The target is a bacterial transcriptional activator domain-containing protein from Streptomyces.

Target sequence: MLLDDGDLDAAWREAIGRADDRQLQRLADLSRETRLVDALAVYLRLVGQLKEPTGDRVYERMARLLLDARACHRALGTEEEFTACLAALRTELKRRRKLMSILDRHGL

Starting minibinder: EEEEEEEEKRYREEKLKIMRKVVAAFREARKILKESLSEEGKEEVKKLLEEVRKKLESNPDLEYLFGYFEPQGSQFRDILQ

Folding the sequences together gives this model.
């Protein structure tokens, strides 16, 4: 069963201010074709929330969210902006060598 | 029913327009700073970023995009102050 644009719009309205991070990520994943800007905003919010914690699991999740954000930027024609954001993130978190290695491994 | 669907379509299109304007403003700002760090260039960048800020303040559901374009350690940090 495919959701139409009206069903996704209603889900986004209900999710704003109410949904947890997993629900928001699922909604963003479903909405890449019809609400690309909203999906990108969710991925970037979740990346920002992962800056504080540490650990391989967190770093792998951050890498996967960054790949999702890159895909959204490519679809928007704004990959230059993703590259700048990633460079800033790498500079901010450069002391986390394991994170840098994990990002390198994902081709980021 | 049908009015609500059309309003939602306009809303999505308006978000896309705002995103494009924000991207264009940041691209222009980066270009100015790459060419020169003159006081005139810095002032023009401030104007571009203030237009972005006003657009995002008027569209609070896009606040994550503002944070994206004003991240810690960004090349615009010193100019925003």

All structures and binding outcomes described here are computational predictions, not measurements.

Trial 1 makes E8Q and R27E in the starting binder, the first baseline. E8 forms a salt bridge with target R13, and R27 with target E81. The pair is predicted to be detrimental to binding and is dropped. The variant cannot be placed reliably on the target; losing those bridges and facing E81 with another acid may be why.

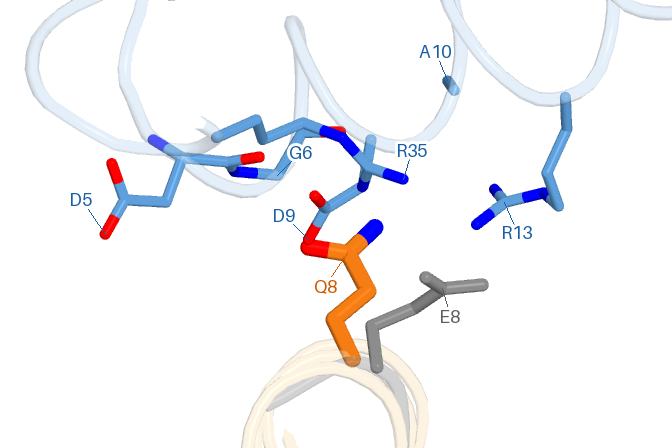
E8Q overlaid on the earlier pose near target D9 and R13, with the old side chain gray, the new one orange and target residues blue. The close-ups each come from a single predicted structure, whose polar contacts are dashed; the description keeps to bonds found in a majority of the models.

Trial 2 makes K55F and Y64F. K55 has no lasting contact, while Y64 rests against target A41 and R45, hydrogen bonding to the latter. This binder roughly matches the baseline in predicted binding and is not kept. F64 touches only A41, so the hydroxyl seems dispensable, though a new bridge from binder R30 to target E80 may compensate.

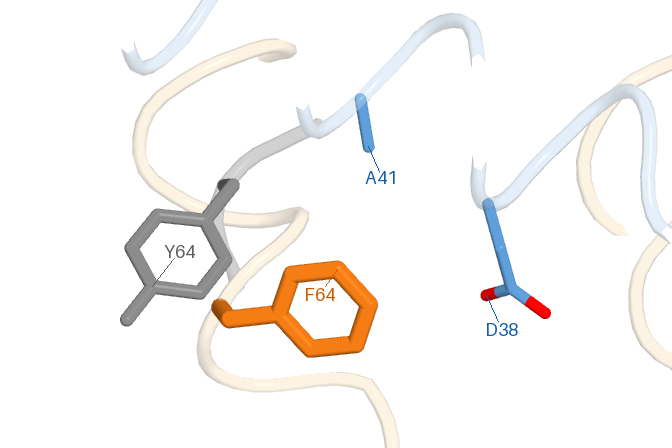
Y64F near target D38 and A41, with the old binder overlaid on the new pose.

Trial 3 makes Y68R and Q72S. Loop residue Y68 lies against target L44, H73 and C85, hydrogen bonding to H73 and the E81 backbone; Q72 has no regular partner. The model says the mutations weaken the interface, so the baseline stands. No dependable pose emerges, perhaps because arginine suits this largely nonpolar patch poorly.

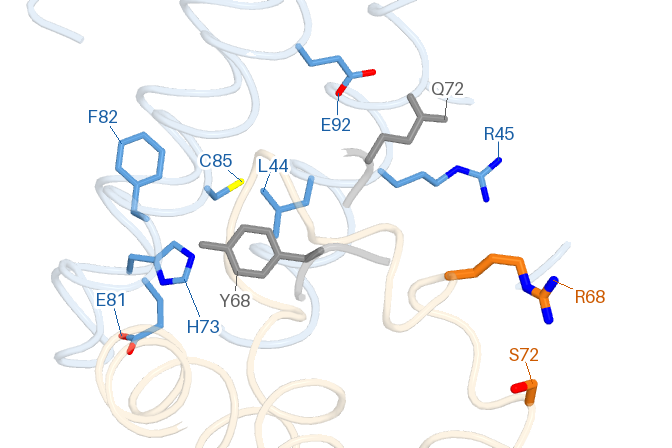
Y68R and Q72S overlaid on the earlier pose near target L44, H73 and C85.

Trial 4 makes K15R and M19F in helix 1, where K15 pairs with target D38 and M19 touches target V37. When they are modelled, the complex is stabilized, and both enter the baseline. R15 keeps the salt bridge, while F19 reaches target V37, L40, L76 and T78. The ring probably fills this hydrophobic pocket better, although neither mutation is tested alone.

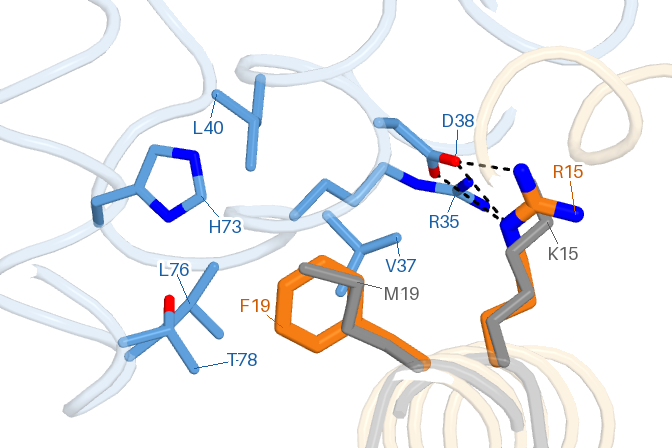
M19F and K15R with target V37, D38, L40, L76 and T78.

Trial 5 makes E8H and R12E. E8 now bridges to target R13 and R35, and R12 to target D9. Calculations indicate that the pair is about neutral toward complex formation, and it is not adopted. H8 hydrogen bonds to target D9 and the T34 backbone, and E12 lies against T34 and R35, plausibly offsetting the lost bridges.

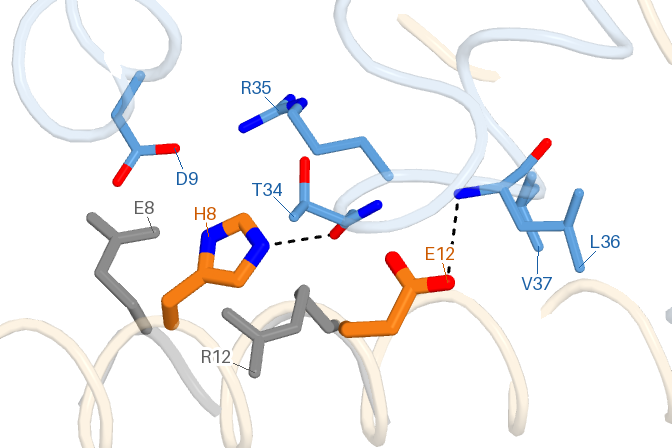
E8H and R12E near target D9, T34 and R35, with the old binder overlaid on the new pose.

Trial 6 makes R27E, F69N and Q72D. R27 and F69 both contact target E81, while Q72 is free of the target. For predicted binding, the set is strongly detrimental and is discarded. Its placement is uncertain, but adding acids against an acidic surface and removing an aromatic ring could both contribute.

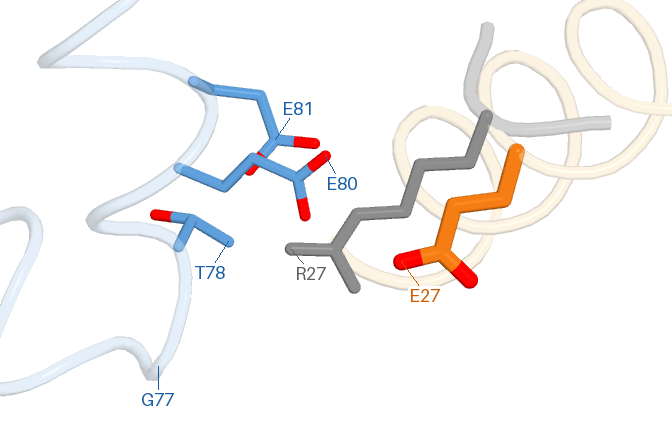
R27E overlaid on the earlier pose near target E80 and E81.

Trial 7 makes R12K, F19W and L62M. R12 pairs with target D9, F19 occupies its pocket, and L62 grazes target V37. This binder falls far short of the baseline in predicted binding and is dropped. The model settles on no pose. Tryptophan may be too large for the pocket, though the other mutations could share the blame.

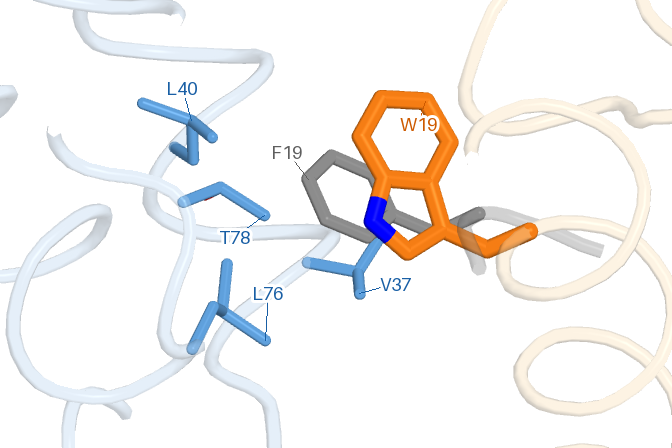
F19W overlaid on the earlier pose among target V37, L40, L76 and T78.

Trial 8 makes E1G, Y11R and R15Q. E1 has no stable contact, Y11 leans on target R35, and R15 pairs with target D38. The model says the set strengthens the interface, and all three carry forward. R11 takes over the D38 bridge, Q15 hydrogen bonds to D38 and touches target V37, and G1 stays unengaged. Holding D38 from successive helical turns may explain the gain, along with a new hydrogen bond from binder R27 to the target's G77 backbone.

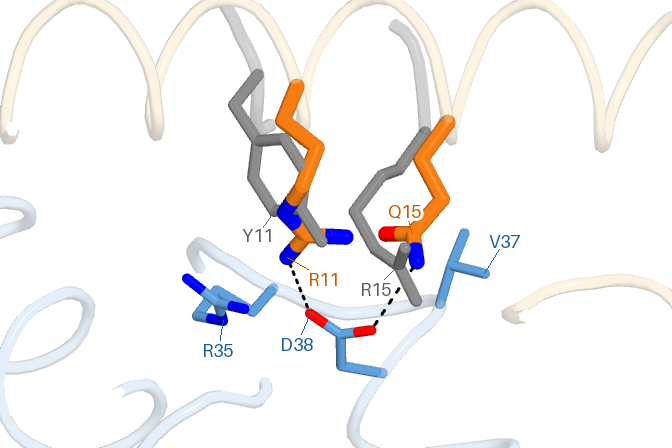
R15Q and Y11R with target R35, V37 and D38.

Trial 9 makes R11Q and R12H. R11 bridges to target D38, while R12 bridges to target D5 and D9 and also contacts T34 and R35. In the model, the complex is destabilized, so both arginines stay. Q11 loses touch with the target and H12 retains only R35, suggesting that the missing charge pairs matter.

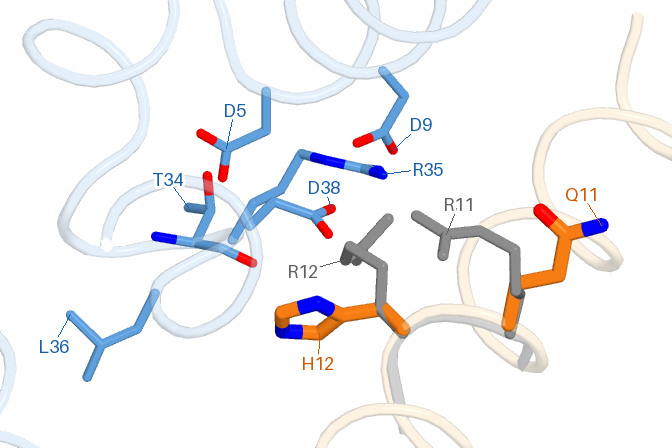
R12H and R11Q with target D5, D9, R35 and D38.

Trial 10 makes E14L in helix 1 and V52A in helix 2, neither of which is a regular contact position. Calculations indicate that the pair disfavors complex formation, and it is dropped. The new residues also stay off the target. Binder R12 loses its hydrogen bond to the target's T34 backbone, but the contacts offer no clear explanation.

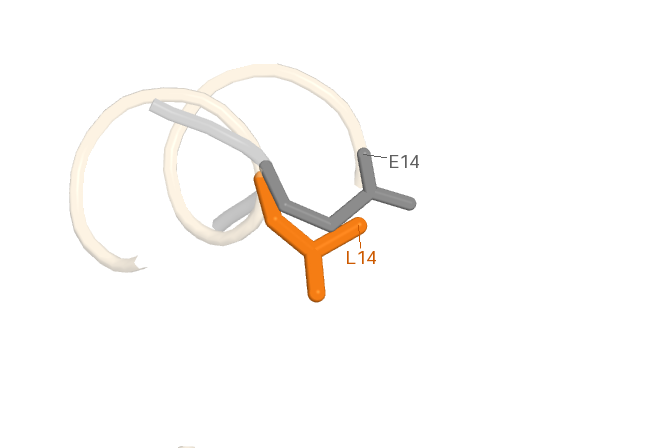
E14L, with no target residue close enough to be drawn.

Trial 11 makes Y64S and L65V in helix 3. Y64 touches target A41, and L65 by now has no consistent contact. The pair is predicted to be beneficial for binding and joins the baseline. S64 hydrogen bonds to the A41 backbone and meets target L44 and R45, while V65 nestles against target L40 and A41. Smaller side chains probably let the helix sit closer. Elsewhere, binder E4 and R27 gain bridges to target R13 and E80 respectively, and binder Y68 leaves target H73.

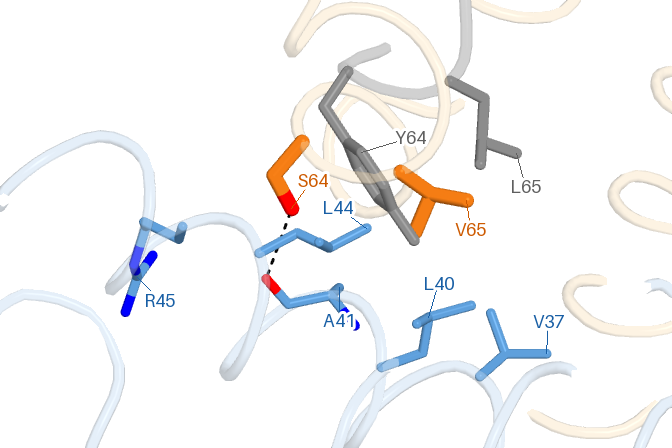
Y64S and L65V near target L40, A41, L44 and R45, with the old binder overlaid on the new pose.

Trial 12 makes R27K and F66K. R27 engages target E80, E81 and the G77 backbone; F66 has no persistent target contact. This binder greatly underperforms the baseline in predicted binding and is set aside. The pose shifts, K27 keeps only E80, and binder R11 loses target D38. Lysine probably cannot reproduce arginine's spread of bonds, and K66, still off the target, might disturb the binder's own fold.

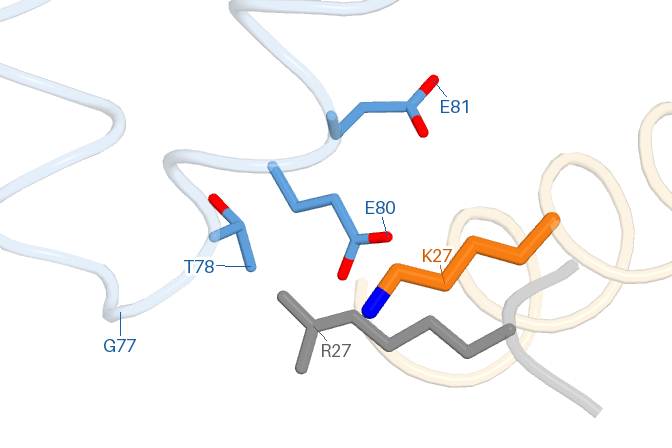
R27K with target G77, T78, E80 and E81.

Trial 13 makes R11M and V65E. R11 pairs with target D38, and V65 sits against target L40 and A41. The model says the pair severely weakens the interface, and the baseline holds. No trustworthy pose results. Methionine cannot form the bridge, and glutamate would likely bury a charge on a nonpolar surface near D38.

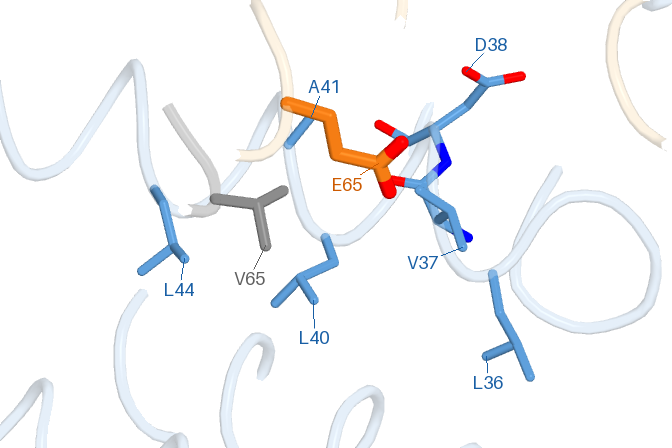
V65E overlaid on the earlier pose near target D38, L40 and A41.

Trial 14 makes R30Y and F69L. R30 bridges to target E80 and E81, and F69 now covers target A84, C85 and A88. When the pair is modelled, the complex is greatly destabilized, so neither is kept. The new contacts are unresolved; the lost charge, the lost ring or both could be responsible.

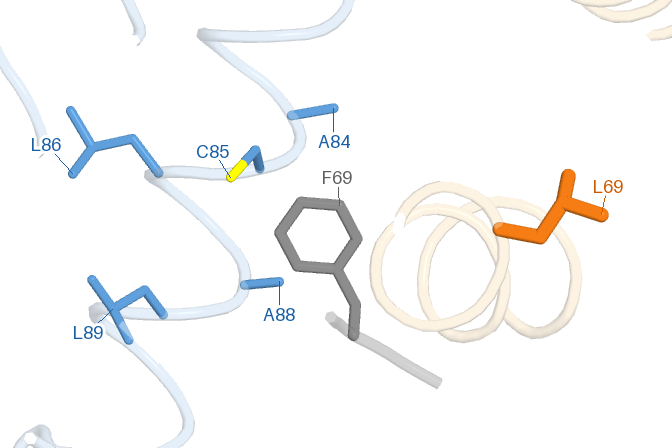
F69L overlaid on the earlier pose near target A84, C85 and A88.

Trial 15 makes E8R and Y68K. E8 lies against the like-charged target D9, and Y68 now rests on target G48 and L89. Calculations indicate that the pair strongly disfavors complex formation, and it is rejected. The binder finds no reliable placement. Since arginine should complement D9, trading the ring at 68 for a charge is the likelier cause, echoing trial 3.

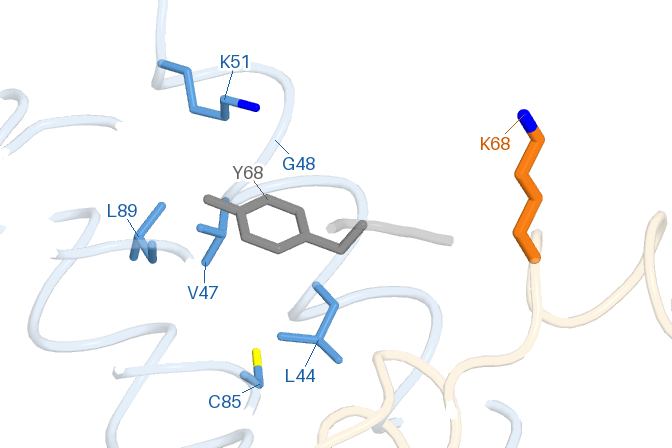
Y68K overlaid on the earlier pose near target G48, K51 and L89.

Trial 16 makes F19Y, R27K and N59K. F19 contacts target V37, L40, L76 and T78, R27 holds target G77, E80 and E81, and N59 has no settled partner. The set is predicted to be highly detrimental to binding and is dropped. In a shifted pose, Y19 exchanges V37 for target H73, K27 only brushes E81, and K59 remains unengaged. Lysine again seems a poor substitute at 27, and the added hydroxyl may not suit the pocket.

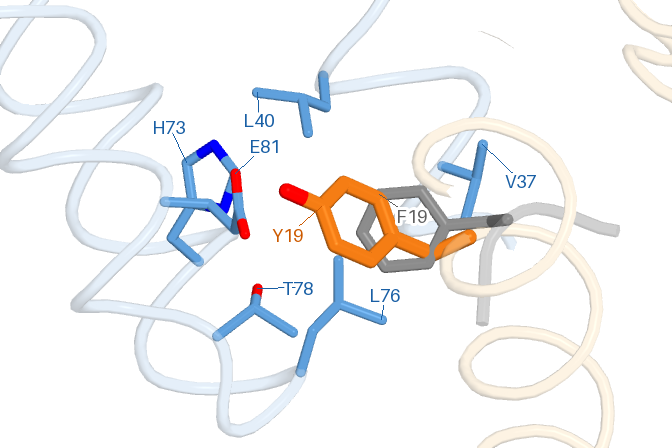
F19Y with target V37, L40, H73, L76 and T78.

The best design is the baseline from trial 11, carrying E1G, Y11R, K15Q, M19F, Y64S and L65V. It is predicted to bind far better than the start, with moderate confidence in its interface.

Final sequence: GEEEEEEEKRRREEQLKIFRKVVAAFREARKILKESLSEEGKEEVKKLLEEVRKKLESNPDLESVFGYFEPQGSQFRDILQ

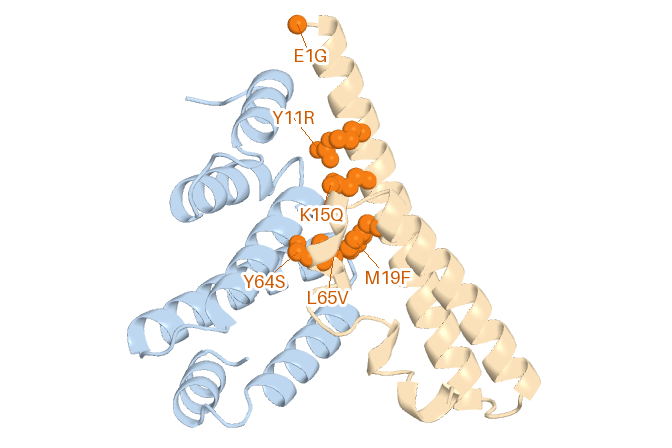
The final complex, with the target pale blue, the binder pale orange and side chains that differ from the start as orange spheres.

The predictions favor a hydrophobic center flanked by partners for the target's acids, although every lesson comes from combined mutations. At the center, they favor binder F19 in the pocket of target V37, L40, L76 and T78, small S64 and nonpolar V65 against target A41, and aromatic rings at binder 68 and 69. On one flank, binder R11 and Q15 hold target D38; on the other, arginines at 27 and 30 hold target E80 and E81. Binder positions 8 and 12 appear more adaptable, tolerating at least one paired exchange.

The predictions argue against tryptophan or tyrosine at 19, lysine or glutamate at 27, an acid at 65, a base at 68, losing the ring at 69, and neutral replacements for R11 or R30.